Scientist: The target is chorismate mutase from Streptomycetaceae: MTTTTTVTTTATTPTTAATTTAAADRGARPDPGVDAAGPEERIAGDRDRIDDLDRRIIELIRERVEVSARIQRTRIEAGGRRVNLSREMEVLTHYRERLGRPGTSLAMTLLELCRGRV

The starting minibinder is: PPPLTPEQKIRRLERDRRDLEEEAEEAFPEFLRIAREAFGDDPRGFARALRFFLDGFRMALEDIIALALR

The two are predicted to dock like this:
């Protein structure tokens, strides 16, 4: 200690200090080249990725609405119906199989959007 | 093409209504199975699901009626 430490050192070079580490929270203490970002930076990065995913999901939903509208117009022009109940059950089953019970609710909402009357 | 007579329009309406009813009879049991699985302990969700099916059937029937009136 004495050495130096001194802290006081003024001289103190202390060793210590700051170095410690500030935060040796790092269970993920970096090896060379590993990202050392803290939790808040990682969350912010993941939020940016979520924002991009949401934009793409919304674009796909809008495209589905447009395709459904074309199908509906074609059916009406051919003397058919806008809603095909059997097809909608297939869509509900498909979403439920891939996304579970919340997928059923999501698919119902999506089909309501695609039916065109909100 | 020549316009349909009133009797022909009624026959088409009856055929299309029957076809819709048959489709609904096949779809509804499957729908109920899906709705019970998703909302079996959720009365509001189950009621929403029933309304979703009813609204789909109503929209299809409205299209049949609109065609018959052309």
């Amino acid at each position: 200690m004495t050495t130096t430490t001194t802290v006081t050192t003024t001289a103190t070079t202390p060793t210590t200090a700051a170095t410690t580490t500030a935060a040796a929270d790092r269970g993920a203490r970096p090896d060379p080249g590993v990202d050392a970002a803290g939790p808040e930076e990682r969350i912010a990065g993941d939020r940016d990725r979520i924002d991009d995913l949401d934009r793409r999901i919304i674009e796909l939903i809008r495209e589905r609405v447009e395709v459904s509208a074309r199908i509906q117009r074609t059916r009406i022009e051919a003397g058919g119906r806008r809603v095909n109940l059997s097809r909608e059950m297939e869509v509900l089953t498909h979403y439920r199989e891939r996304l579970g019970r919340p997928g059923t609710s999501l698919a119902m909402t999506l089909l309501e959007l695609c039916r065109g009357r909100v | 093409p020549p316009p349909l007579t009133p009797e022909q329009k009624i026959r088409r309406l009856e055929r299309d209504r029957r076809d819709l009813e048959e489709e609904a009879e096949e779809a509804f049991p499957e729908f109920l199975r899906i709705a019970r699985e998703a909302f079996g302990d959720d009365p509001r969700g189950f009621a929403r699901a029933l309304r979703f099916f009813l609204d789909g059937f109503r929209m299809a029937l409205e299209d049949i009626i609109a065609l018959a009136l052309r």

Colleague: Every structure and binding outcome here comes from computation, not experiment.

Scientist: Does A60K favour or disfavour binding to the target?

Colleague: It disfavours predicted binding. The binder's Ala60, in helix 2, rests against target Arg81, and with lysine there is no reliable model of the complex. A long, positive side chain beside that arginine may cause crowding or repulsion. The starting design remains the running best.

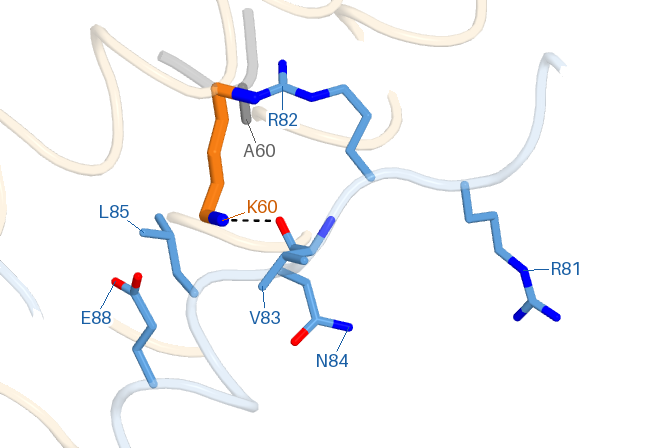
A60K near target Arg81, Val83 and Leu85, with the old side chain gray, the new one orange and target residues blue. Dashes in these pictures mark polar contacts in a single prediction; a bond that most other predictions lack is treated as absent in the text.

Scientist: How would you tag the E23T mutant: better, worse or tie?

Colleague: A predicted tie, so it isn't kept. In helix 1, the binder's Glu23 forms a salt bridge with target Arg81 and hydrogen bonds to the backbone of Leu85 and Ser86. Threonine only grazes the latter two. A new bridge from binder Asp19 to Arg81 may help compensate.

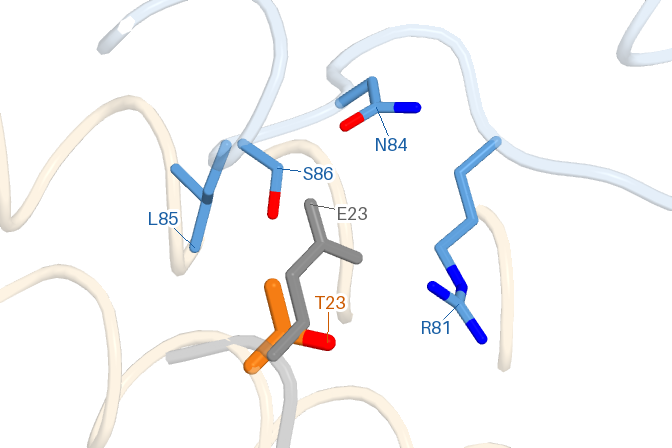
E23T beside target Arg81, Leu85 and Ser86.

Scientist: Suppose A38D is present. Does that make a poorer binder?

Colleague: No, a far better one by prediction, and it becomes the running best. The binder's Ala38 touches target Thr104, and its backbone hydrogen bonds to Arg101. Aspartate keeps that bond, lies against target Arg96 and Arg101, and adds a salt bridge to Arg96 and a hydrogen bond to Thr104. A short, negative side chain seems well matched to this positive patch.

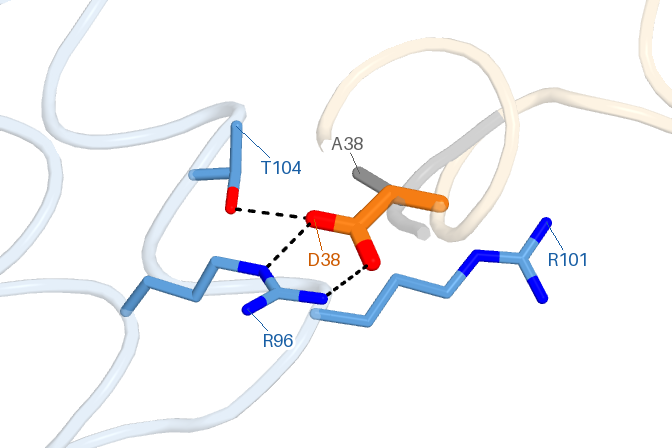
A38D with target Arg96, Arg101 and Thr104.

Scientist: What do you predict L20Q/A24I/D63Y does to target engagement?

Colleague: Probably much weaker engagement. The binder's Asp63 holds target Arg82 through a salt bridge and a hydrogen bond to its backbone. Tyrosine gives up both and bonds to the backbone of target Gly79. Binder Gln20 loses leucine's contact with target Arg81, and Ile24 finds no lasting partner. Losing the acid plausibly matters, but its share can't be separated.

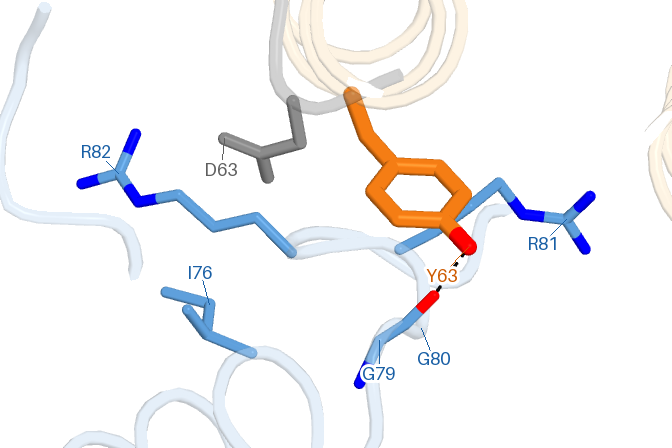
D63Y among target Ile76, Gly79, Arg81 and Arg82.

Scientist: How would F52A change the interaction with the target?

Colleague: It would greatly weaken the modelled interaction. The binder's Phe52 nestles against target Met108, Leu111, Glu112 and Arg115. Alanine retains only the Glu112 contact and the backbone hydrogen bond to Arg115. Binder Phe31 and Phe39 also lose packing, suggesting that the ring anchors a wider hydrophobic cluster.

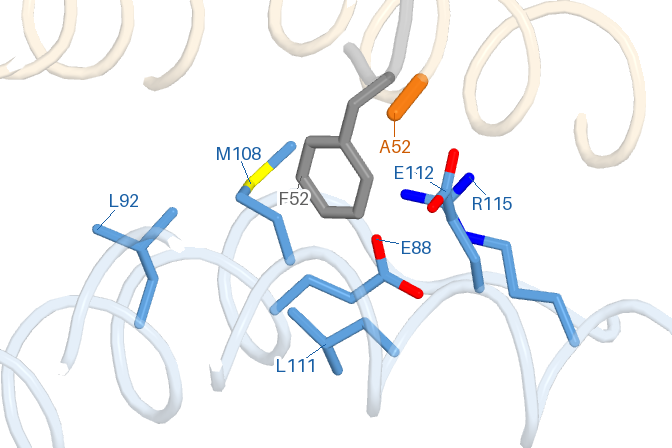
F52A facing target Met108, Leu111, Glu112 and Arg115.

Scientist: Is the F31L/D38A mutant worse at binding than the running best?

Colleague: Yes, it is predicted to be far worse. The binder's Phe31 spans target Met89, Leu92 and Met108, whereas leucine reaches only Met89. Binder Ala38 gives up the bonds to target Arg96, Arg101 and Thr104. That reverses the earlier large gain, so leucine's own cost is unclear.

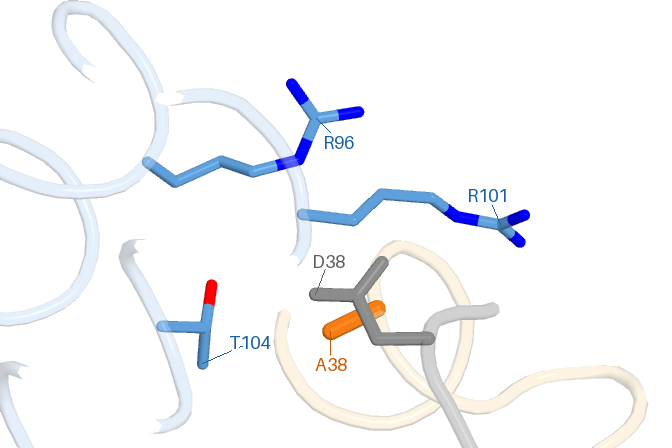
D38A beside target Arg96, Arg101 and Thr104.

Scientist: Does F31M/F52Y favour or disfavour binding?

Colleague: It disfavours binding in the model. The binder's Met31 keeps contact with target Met89 and Leu92 but loses Met108. Binder Tyr52 preserves the ring's contacts, adds target Leu92 and hydrogen bonds to Glu88. This pair alone doesn't reveal which change is responsible.

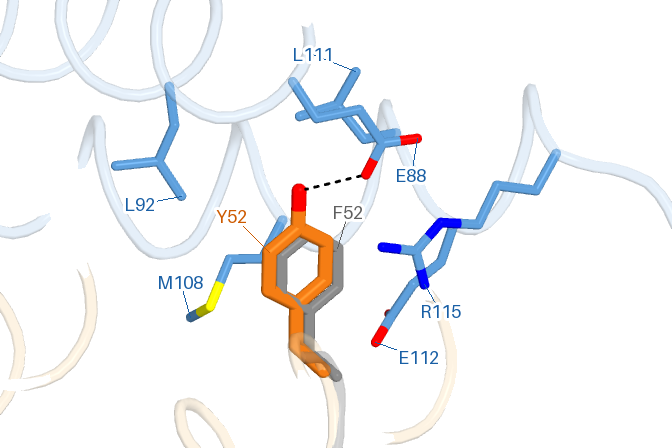
F52Y with target Glu88, Leu92, Met108 and Arg115.

Scientist: And F52Y alone: better, worse or tie?

Colleague: Worse, as computed. The binder's tyrosine keeps phenylalanine's partners and again bonds to target Glu88, so the contacts don't explain the decline. Perhaps stripping water from the hydroxyl and the carboxylate costs more than their hydrogen bond repays.

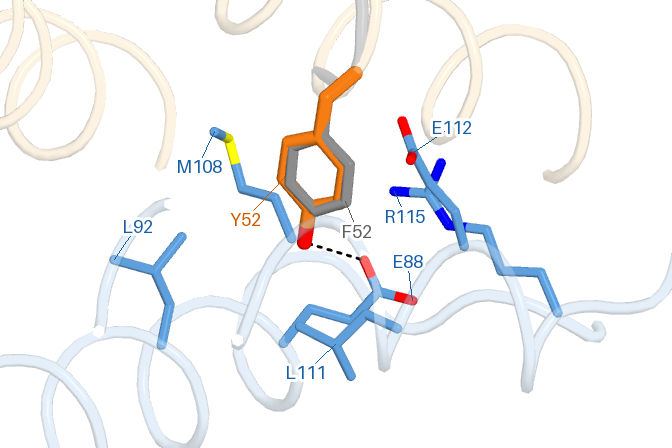
F52Y near target Glu88, Met108, Leu111 and Glu112.

Scientist: Suppose the design carries A27N/G56A/R58E. Is it a poorer binder?

Colleague: No, it is expected to be a better one, and all three changes join the running best. The binder's Ala27 only brushes the target, while asparagine hydrogen bonds to target Ser86 and lies against Met89. Binder Ala56 makes only glancing contacts, and position 58 has no stable partner before or after. Binder Glu62 also gains a salt bridge to target Arg82. The new polar contacts may help, but no single change can take the credit.

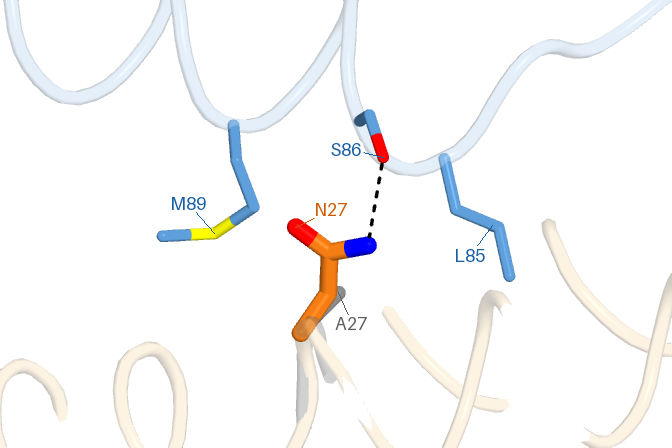
A27N alongside target Leu85, Ser86 and Met89.

Scientist: What is the predicted consequence of E30A/A56F/A60W for engagement?

Colleague: Probably weaker engagement. The binder's Phe56 now presses on target Val83 and Leu85, and Trp60 meets Arg81 as alanine does. However, binder Ala30 largely releases target Met89, and binder Leu20, Phe31 and Asp63 each lose some packing. The added bulk may disturb the surrounding fit.

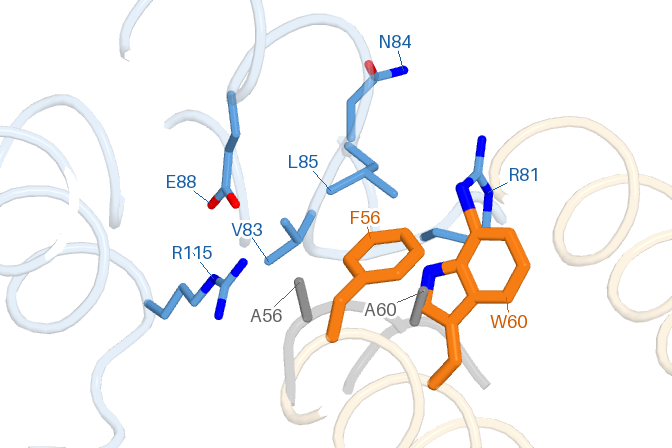
A56F/A60W near target Arg81, Val83 and Leu85.

Scientist: How would N27A/D38A change the interaction?

Colleague: It would weaken it sharply, according to the prediction. The binder's Ala27 touches target Leu85 but cannot keep asparagine's bond to Ser86. Binder Asp38, which in the running best bridges to both target Arg96 and Arg101, loses those charge pairs and its Thr104 bond on becoming alanine. Extra hydrophobic contacts elsewhere apparently don't make up the difference.

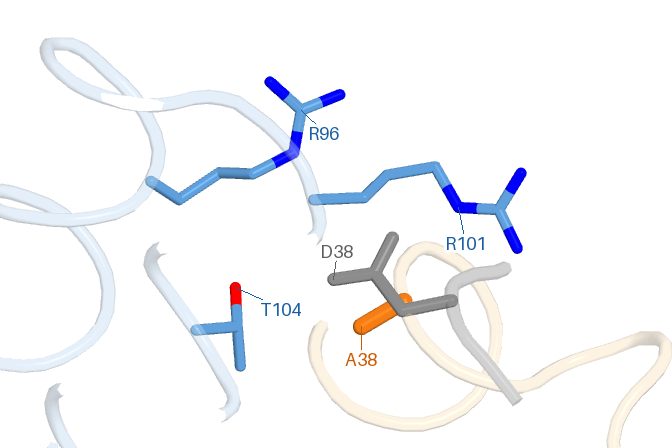
D38A facing target Arg96, Arg101 and Thr104.

Scientist: Does the L20G/F52Y mutant bind worse than the running best?

Colleague: Yes, far worse in the model. Glycine nearly abolishes binder Leu20's contact with target Arg81, while binder Tyr52 again bonds to target Glu88. Tyrosine is already unfavourable alone, and glycine may add to that by removing packing and loosening the helix.

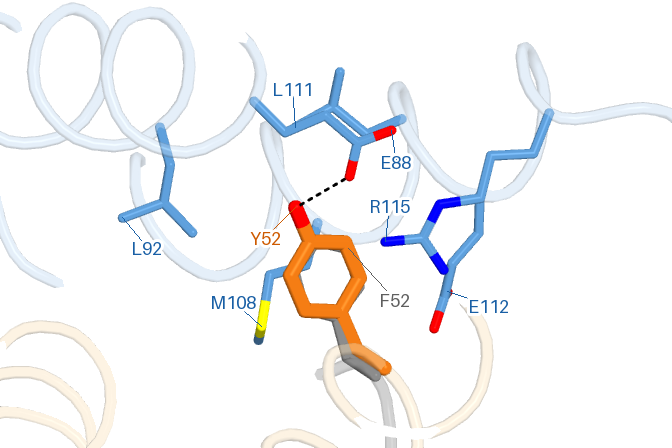
F52Y among target Glu88, Leu92, Leu111 and Arg115.

Scientist: Is binding favoured or disfavoured by L20Q/I34L/A60S?

Colleague: Predicted binding is strongly disfavoured. The binder's Ile34 touches target Leu92 and Arg96, but leucine keeps only Arg96. Binder Gln20 still lies against target Arg81, while Ser60 loses alanine's hold on it. Side chain shape and nonpolar character may both matter, though their effects are mixed here.

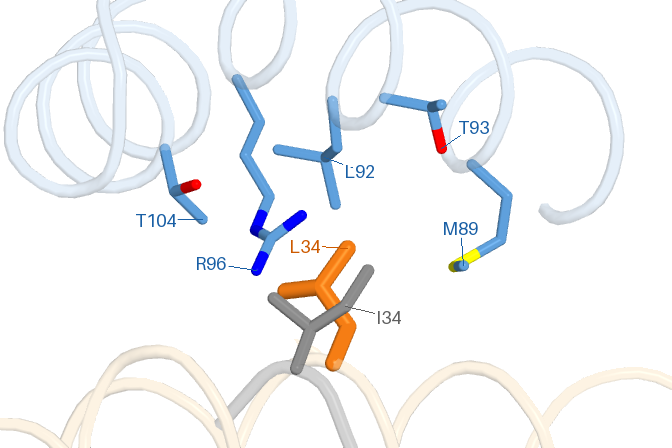
I34L beside target Met89, Leu92 and Arg96.

Scientist: Which tag fits E37M/D38Q: better, worse or tie?

Colleague: Worse, by a wide computed margin. The binder's Glu37 and Asp38 both form salt bridges with target Arg96, and Asp38 also pairs with Arg101. The changes remove all of these. Glutamine hydrogen bonds to target Arg101 and Ser105, but neutral bonds seem a poor substitute for negative charge here.

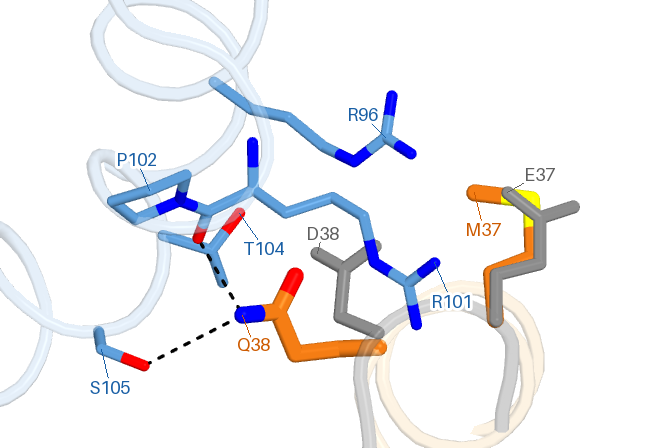
E37M/D38Q with target Arg96, Arg101, Thr104 and Ser105.

Scientist: Suppose L20Q/I34V is present. Does the binder become poorer?

Colleague: Yes, much poorer by prediction. The binder's Gln20 trades packing against target Arg81 for a hydrogen bond. Binder Val34, shorter than isoleucine, keeps target Arg96 but loses Leu92, as leucine does. That hints at a need for isoleucine's shape, although both of those mutants also carry L20Q.

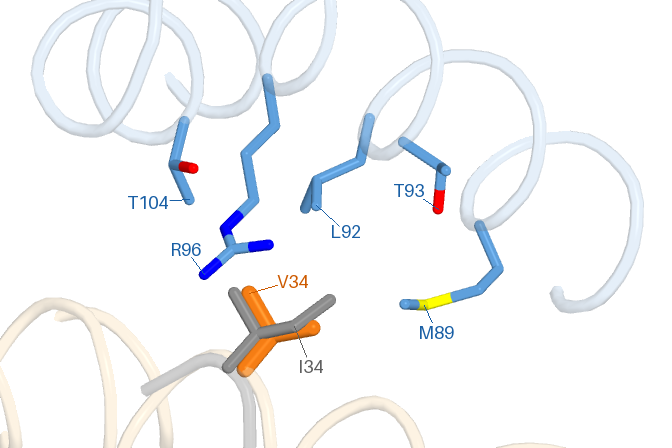
I34V near target Met89, Leu92 and Arg96.

Scientist: What does the prediction say about engagement with L67Y/R70W?

Colleague: Probably no change, so neither is kept. The binder's Tyr67 rests on target Gly79 just as leucine does. Binder Arg70 only skims target Ile76, and tryptophan makes no lasting contact. Larger rings appear to find little to grip at this edge.

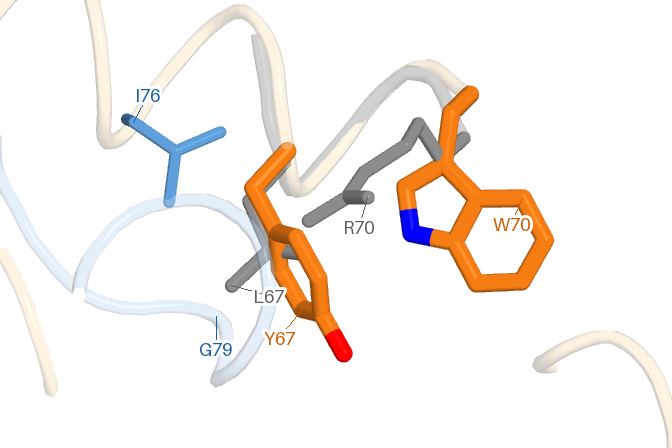
L67Y/R70W with target Ile76 and Gly79.

Scientist: How would L20W/F39Y/F57L alter the interaction?

Colleague: It likely wouldn't alter its predicted strength, and the running best stands. The binder's Tyr39 keeps target Thr104 and Met108 and adds hydrogen bonds to Ser105, while binder Leu57 settles against target Leu85. Meanwhile, target Arg81 loses its packing with binder position 20 and its salt bridge with Glu23. Gains and losses may cancel.

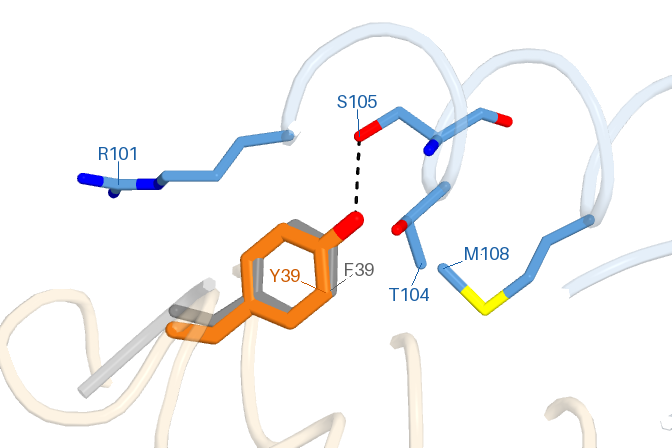
F39Y beside target Thr104, Ser105 and Met108.

Scientist: Is the R48E/L50M mutant worse at binding than the running best?

Colleague: No, it's predicted to be better, and it becomes the running best. The contacts don't explain why. The binder's Arg48 touches target Met108, hydrogen bonds to Thr109 and pairs with Glu112, and glutamate does none of this. Binder position 50 has no stable target contact either way, and binder Asp55 now sits near the like charge of target Glu112.

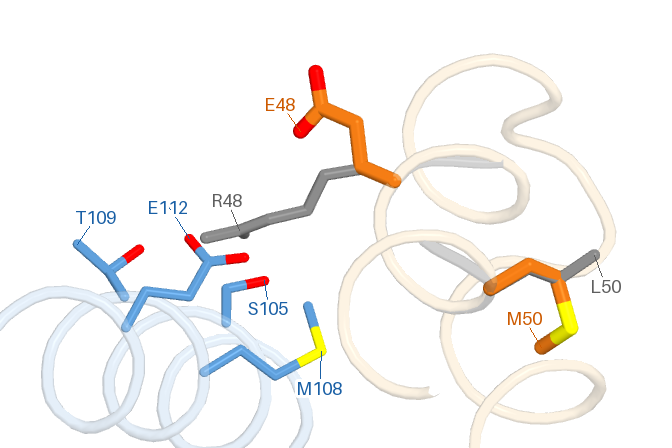
R48E/L50M near target Met108, Thr109 and Glu112.

Scientist: Which design is best overall?

Colleague: The one carrying A27N/A38D/R48E/L50M/G56A/R58E, with a confidently modelled interface and far better predicted binding than the start: PPPLTPEQKIRRLERDRRDLEEEAEENFPEFLRIAREDFGDDPRGFAEAMRFFLDAFEMALEDIIALALR

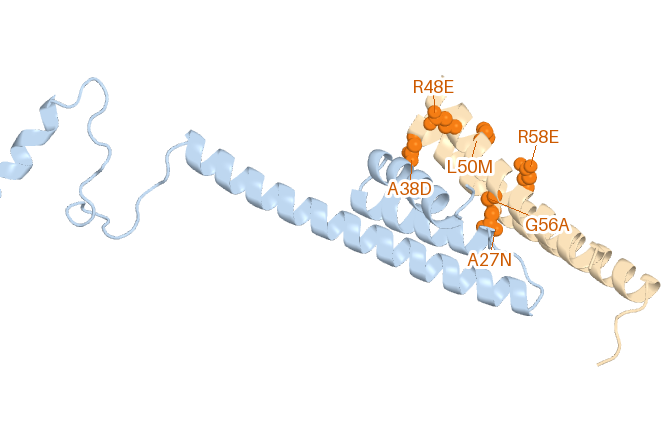
The final complex, with the target pale blue, the binder pale orange and side chains that differ from the start as orange spheres.

Scientist: So what does this target want from a binder?

Colleague: The predictions favour a hydrophobic centre flanked by acids that meet the target's arginines. The clearest evidence is for binder Phe52, against target Met108 and Leu111, and binder Asp38, facing target Arg96, Arg101 and Thor104.

Combined changes give less certain support to the rest. On the binder, they favour nonpolar Phe31 and Ile34 over target Leu92, acidic Glu37 beside target Arg96, and acidic Asp63 beside target Arg82. They also favour Asn27 as a hydrogen bond partner for target Ser86, with binder Leu20 and a small Ala60 against target Arg81.

The predictions argue against removing the charge at binder position 38, shrinking Phe52 or adding a hydroxyl to it, and placing lysine at position 60. Every mutant with glutamine or glycine at binder position 20 also fares poorly, though always alongside other changes. An extra hydrogen bond or a larger ring is not enough in itself to improve predicted binding.